Researcher: A phenylalanine sits on a strand of our target, between two lysines. The target is a cystatin domain-containing protein from Mytilus, and the binder is a nanobody, numbered sequentially rather than by an antibody scheme.

Target: MSKPQIYGGWGPEQRSDADIQALVDNNPQMISLLRAAMNDQVLQVTSLTYRSQVVAGINYVVKVRTQNNEHVLLRIFQPLPGQGQLELVKFKVTEPIPTEF

Starting nanobody: QVQLVESGGGLVQTGDSLRLSCAASGRTFSTLVMGWFRQAPGKERELVAAISPSGGGTYYADFAKGRFTISRDNAKNMLYLRMSSLKPEDTAVYYCAASEEYDTKNPYAGYDYWGQGTQVTVSS

The predicted pose of the binder on its target:
């Protein structure tokens, strides 16, 4: 019998905070990748919510909004100290969230 | 589940133009990364062109640059490939493909959904 993978180590969805926003802002390569894929004038994204999972490092799923009101889920991996640089692993455009949570 | 159905293939002459279409159903089309692939007899399937969910980002293989144009109509759930200046080496089965996710290391190679293909034959 296989074990469910849905809840293995992922925390609950939380409202974003300054630390999560800094995680995106201090890594401008993420904006560059979004611009390349979306061919947009994206300068900055606003983080809305996130979930995290402790692995050998930290996985994040961050929901952000672009200046054009597009919503994007970012899958980010932060390795342990000394084991590499923070990486945007993948992203997808998602449906707009309601005006409230 | 996404279902993809290609159309518009056929037999054409060297130098002709042709537009391929792909109708998508099953999931919200506007959230998908879309691509066109081709496979000639005895060769591996190769990416021709790809397009981001909004249509804002595109990719073209070197052989397609300047001759082929990928586009999408999210209101009609349609993907297109306009091919011009066709050559005999463009002869292949062309496939429509879709992915729900954009992978940053290999952004246009990981496709989960595939059409059945449409044959394009370019004669001398």
């Amino acid at each position: 019998m296989s074990k469910p993978q849905i809840y293995g180590g992922w925390g609950p969805e939380q409202r974003s905070d300054a630390d999560i926003q800094a995680l995106v802002d201090n890594n401008p390569q993420m904006i560059s990748l979004l611009r390349a894929a979306m061919n947009d004038q994206v300068l900055q994204v606003t983080s809305l919510t996130y979930r995290s999972q402790v692995v050998a490092g930290i996985n994040y799923v961050v929901k952000v909004r672009t200046q054009n009101n597009e919503h994007v889920l970012l899958r980010i991996f932060q390795p342990l100290p000394g084991q590499g640089q923070l990486e945007l692993v993948k992203f997808k455009v998602t449906e707009p969230i309601p005006t409230e949570f | 589940q996404v279902q993809l159905v290609e159309s518009g293939g056929g037999l054409v002459q060297t130098g002709d133009s042709l537009r391929l279409s792909c109708a998508a159903s099953g999931r919200t089309f506007s959230t998908l990364v879309m691509g066109w692939f081709r496979q000639a007899p005895g060769k591996e399937r190769e990416l021709v062109a790809a397009i981001s969910p909004s249509g804002g980002g595109t990719y073209y293989a070197d052989f397609a640059k300047g001759r082929f144009t990928i586009s999408r109509d999210n209101a009609k759930n349609m993907l297109y490939l306009r091919m011009s200046s066709l050559k005999p080496e463009d002869t292949a089965v062309y496939y429509c493909a879709a992915s729900e996710e954009y992978d940053t290391k290999n952004p246009y190679a990981g496709y989960d959904y595939w059409g059945q293909g449409t044959q394009v034959t370019v004669s001398s």

Modeller: That residue is the target's F91, and the nanobody's CDR3 pairs with its strand. Every structure and outcome here is computed, not measured. Each candidate is compared with the template, the best design so far.

Researcher: Is binding better after K105R with G110N, both in CDR3?

Modeller: Better, by prediction, so this becomes the template. Arginine keeps lysine's salt bridge to the target's E87, and position 110 has no lasting contact either way. The contacts don't explain the gain, and neither mutation can take sole credit.

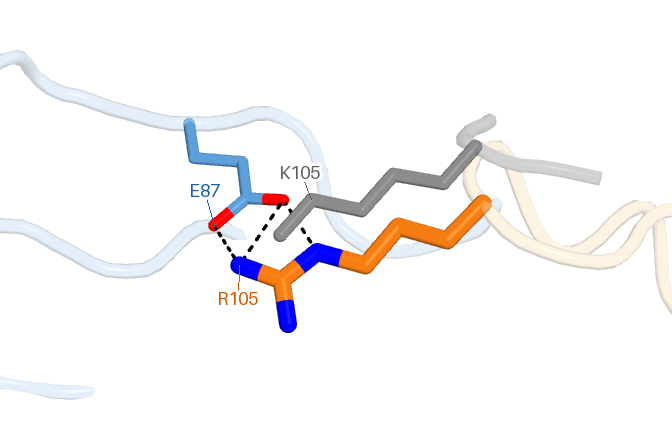
K105R beside the target's E87, with the old side chain gray, the new one orange and target residues blue. These views use one predicted model apiece and draw its polar contacts as dashes; a bond that most other predictions lack is treated as absent in the text.

Researcher: Assess whether E101Q with Y102H, in CDR3, is likely to gain or lose affinity.

Modeller: Likely to lose a great deal. In the template, E101 forms a salt bridge with the target's K90 and lies against its K92 and F101. Y102 rests on the target's A37 and F91, pairing backbones with F91. The candidate has no reliable pose, so neither mutation can be singled out.

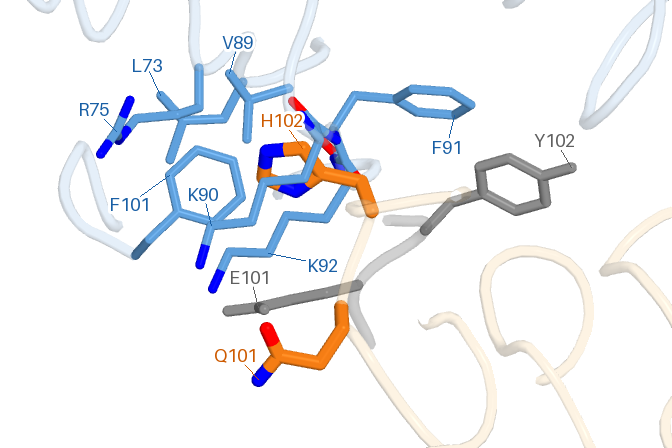
E101Q and Y102H laid onto the earlier pose, near the target's K90, F91 and K92.

Researcher: How would R27K in CDR1, with E100S in CDR3, change the interaction?

Modeller: It is predicted to weaken it. R27's hydrogen bond to the target's V93 backbone disappears, and serine only grazes the target's K92, where E100 makes a salt bridge. Either loss could be responsible.

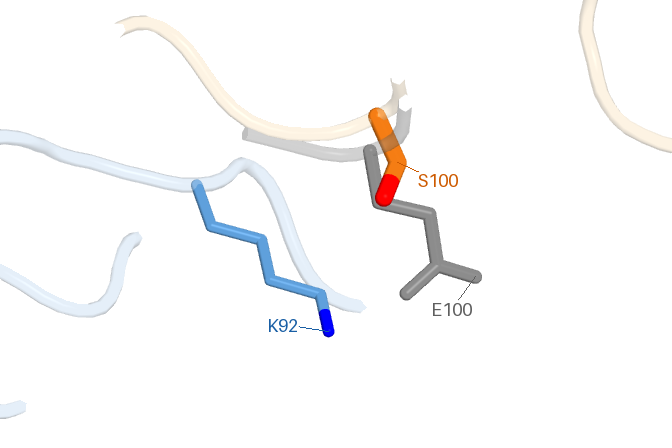
E100S near the target's K92.

Researcher: Is this binder improved by T104V in CDR3?

Modeller: It appears so in the predictions, and the template takes it. Threonine's side-chain hydrogen bonds to the target's L88 and V89 backbone go, but valine keeps the backbone pairing with V89, nestles against both residues and adds the target's L33. This greasy patch seems to suit a methyl better than a hydroxyl.

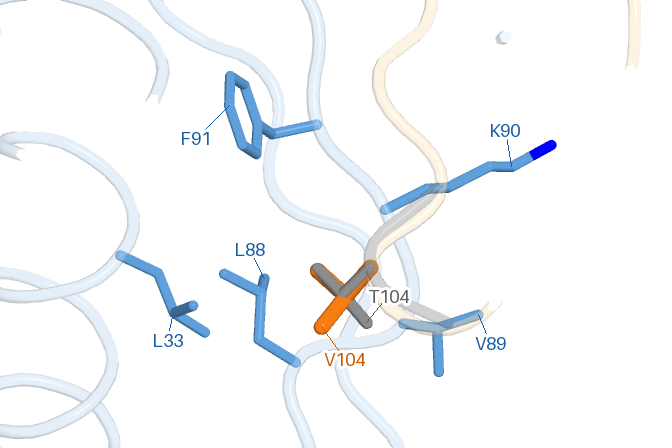
T104V among the target's L33, L88 and V89.

Researcher: Is binding better after D103P in CDR3?

Modeller: No, it's predicted to be far worse. D103 only brushes the target's V89 and K90, yet with proline no dependable pose emerges. Proline restricts the backbone, and may distort the stretch between binder residues 102 and 104, which both pair with the target's strand.

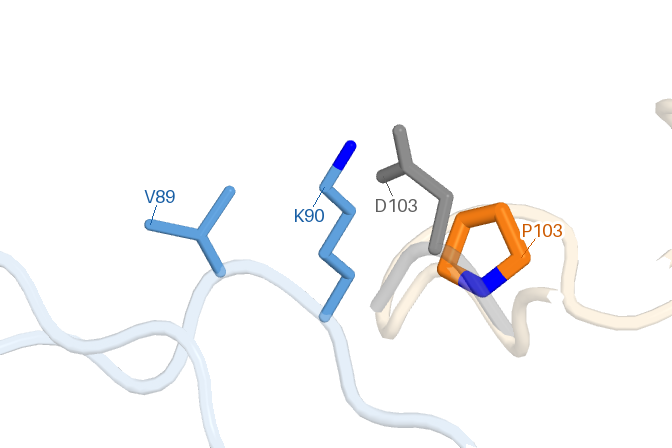
D103P near the target's V89 and K90.

Researcher: Is P53D, in CDR2, likely to gain or lose affinity?

Modeller: Likely to lose heavily. Proline leans on A37 in the target's helix, whereas the aspartate candidate has no convincing placement. Burying a charge against that nonpolar surface is probably costly.

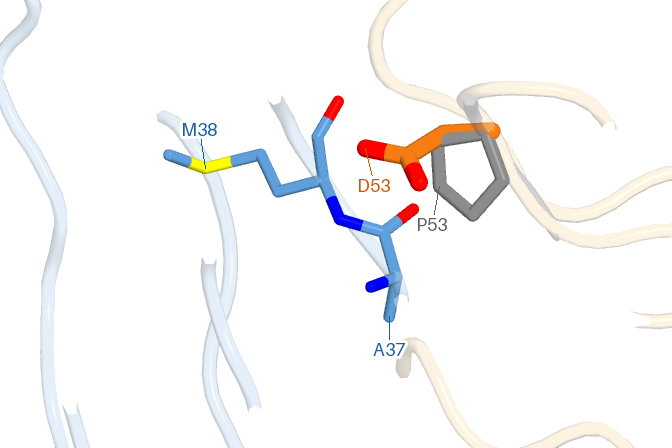
P53D laid onto the earlier pose, by the target's A37 and M38.

Researcher: How would E101L change the interaction?

Modeller: It is expected to weaken it greatly. Leucine still touches the target's K90 and F101, but loses the K90 salt bridge and the contact with K92. That suggests packing alone can't replace a negative charge beside these lysines.

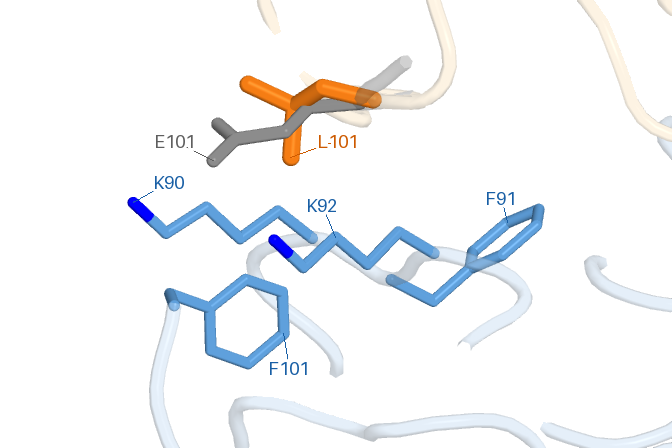
E101L by the target's K90, K92 and F101.

Researcher: Is this binder improved by P53M?

Modeller: The modelling says so, and it joins the template. Where proline simply touches the target's A37, methionine makes a backbone hydrogen bond to it and reaches the target's M38 and F91. The binder's S52 also settles against A37. Methionine frees a backbone NH, as aspartate does, so its long nonpolar side chain plausibly makes the difference.

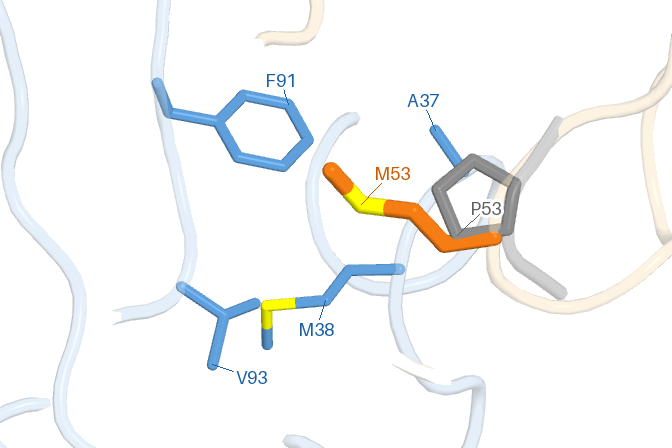
P53M with the target's A37, M38 and F91.

Researcher: Is binding better after R105H?

Modeller: Not better; it's predicted to be about unchanged, so arginine stays. The salt bridge to the target's E87 becomes a hydrogen bond, suggesting that a full positive charge is optional here.

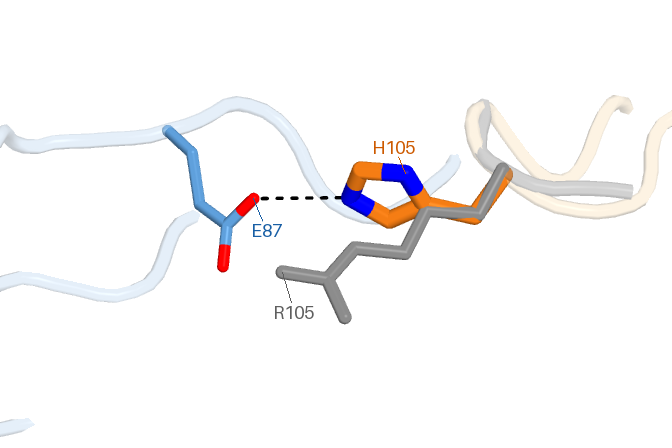
R105H beside the target's E87.

Researcher: Assess whether S54T, in CDR2, is likely to gain or lose affinity.

Modeller: Likely to lose some. Serine hydrogen-bonds to the backbone of the target's A36 and A37 and touches its M38. Threonine keeps the A36 bond and the backbone pairing with A37, but its side chain now presses on A37 instead of bonding to it, and the binder's S52 loses that contact. The extra methyl may crowd the helix end.

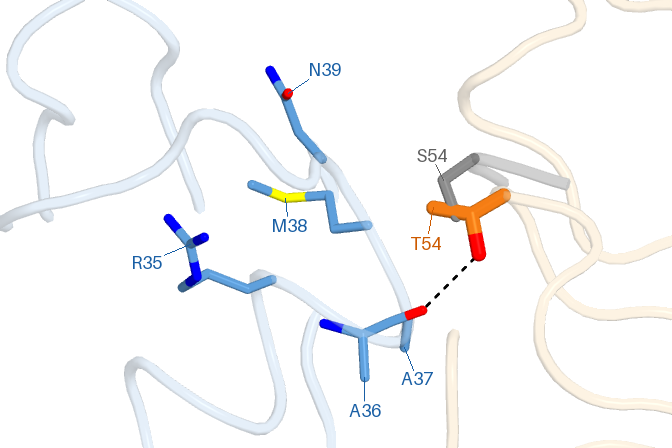
S54T against the target's A36, A37 and M38.

Researcher: How would E100D with D112Q, both in CDR3, change the interaction?

Modeller: It likely wouldn't, on the predictions, so the template stands. Aspartate preserves the salt bridge to the target's K92, and position 112 has no persistent contact before or after. A shorter acid seems adequate at 100.

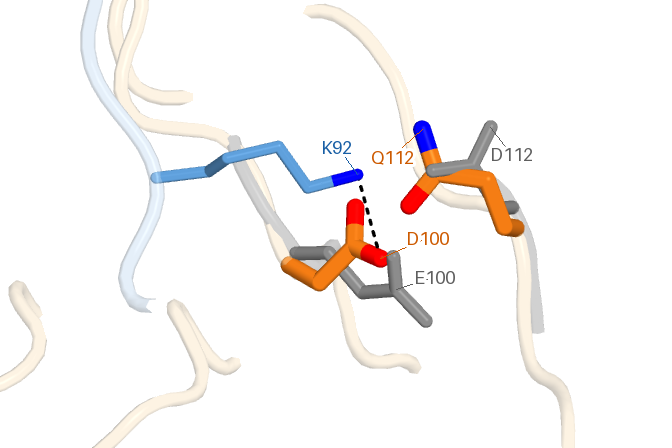
The E100D and D112Q candidate near the target's K92.

Researcher: Is this binder improved by Y102H alone?

Modeller: It appears not; predicted binding worsens sharply. Histidine retains tyrosine's contacts with the target's A37 and F91, backbone pairing included, so these don't explain the drop. Perhaps a smaller, more polar ring fills this nonpolar spot poorly.

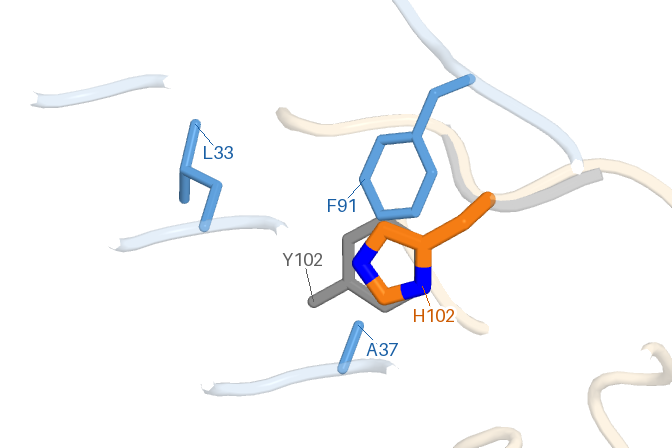
Y102H among the target's L33, A37 and F91.

Researcher: Is binding better after Y102L?

Modeller: No, the prediction is far worse. Leucine holds both the packing and the backbone bond with the target's F91 but no longer reaches A37. Being hydrophobic seems insufficient without the size and shape to span strand and helix.

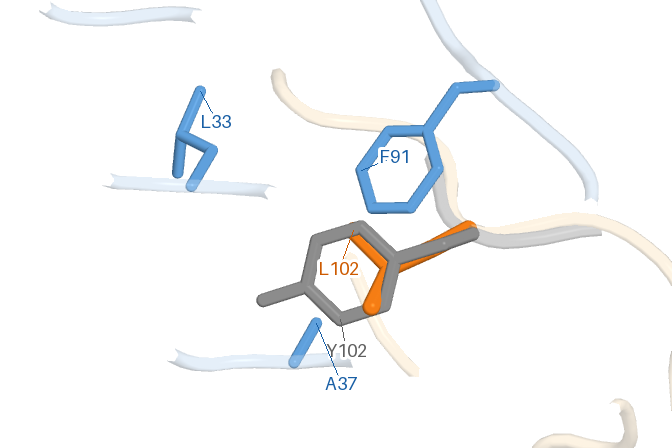
Y102L among the target's L33, A37 and F91.

Researcher: Is S54K with D103L likely to gain or lose affinity?

Modeller: Likely to lose. Lysine finds a salt bridge with the target's E70 and still touches M38, but gives up serine's hydrogen bonds to A36 and A37. The binder's M53 also loses its bond to A37, though S52 gains one. Leucine at 103 rests on the target's K90. The disrupted helix bonds may outweigh these gains, but the two mutations can't be separated.

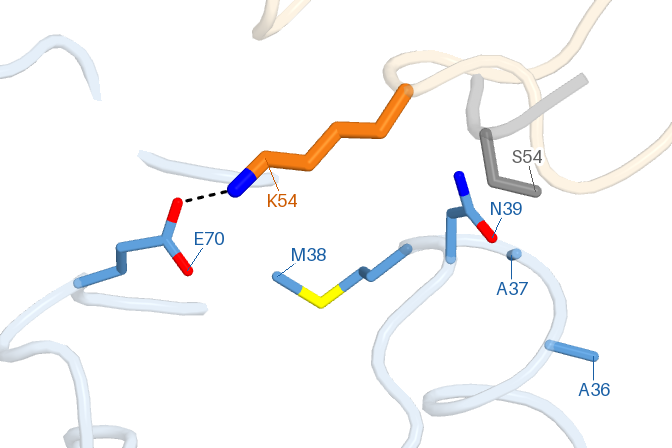
S54K near the target's A36, A37, M38 and E70.

Researcher: How would S54V change the interaction?

Modeller: It is predicted to weaken it severely. Valine scarcely meets the target's M38, serine's hydrogen bonds vanish, and the binder's M53 loses its backbone bond to A37. Taken with threonine and lysine, this suggests the position needs both a hydroxyl and little bulk.

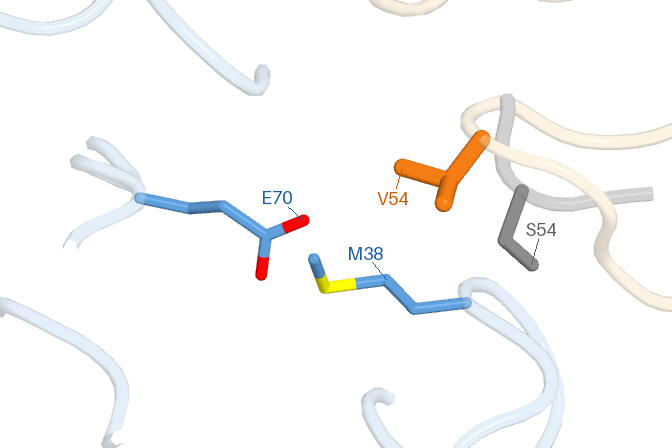
S54V near the target's M38 and E70, with the old binder laid onto the new pose.

Researcher: Is this binder improved by Y102F?

Modeller: It appears not; predicted binding barely changes, and tyrosine stays. Phenylalanine keeps the same contacts with the target's A37 and F91, while the binder's R105 picks up the target's V89. Given histidine and leucine, the six-membered aromatic ring seems to matter and the hydroxyl to be dispensable.

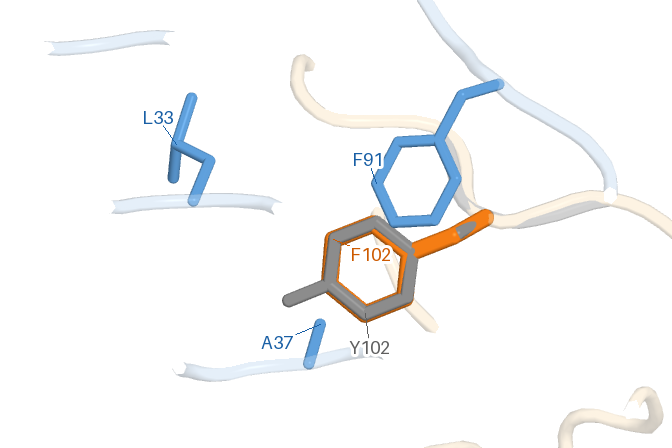
Y102F among the target's L33, A37 and F91.

Researcher: Is binding better after E100T with E101R?

Modeller: No, it's predicted to be much worse, with no trustworthy pose. Both acids that pair with the target's K90 and K92 are gone, and arginine would presumably repel those lysines, though each mutation's share is unknown.

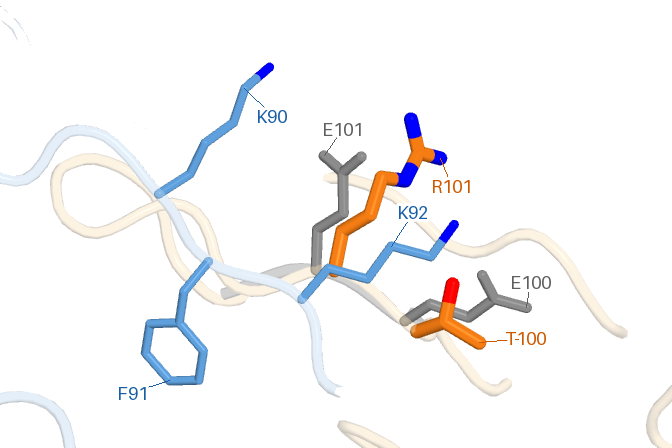
E100T and E101R by the target's K90, F91 and K92.

Researcher: Which design is best overall?

Modeller: The one carrying P53M, T104V, K105R and G110N. It is predicted to bind far better than the start, with a confidently modelled interface.

Final nanobody: QVQLVESGGGLVQTGDSLRLSCAASGRTFSTLVMGWFRQAPGKERELVAAISMSGGGTYYADFAKGRFTISRDNAKNMLYLRMSSLKPEDTAVYYCAASEEYDVRNPYANYDYWGQGTQVTVSS

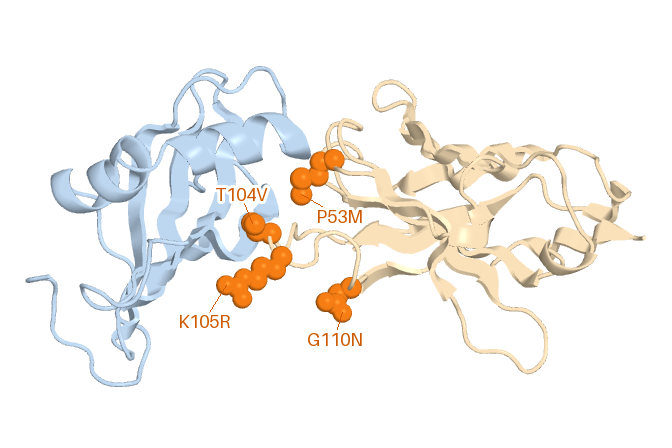
The final complex, with the target pale blue, the binder pale orange and side chains that differ from the start as orange spheres.

Researcher: What does this target want from a binder?

Modeller: The predictions favor a CDR3 that pairs backbones with the target's V89 and F91, with tyrosine or phenylalanine at binder position 102 and valine at 104 against the target's L33, L88 and V89. They favor glutamate at 101 facing the target's K90, either acid at 100 facing K92, and arginine or histidine at 105 facing E87. In CDR2, they favor methionine at 53 to reach the target's M38 and F91, and serine at 54 to bond with the helix backbone. They disfavor aspartate at 53, anything bulkier at 54, histidine or leucine at 102, proline at 103, and removing the acids that face the two lysines.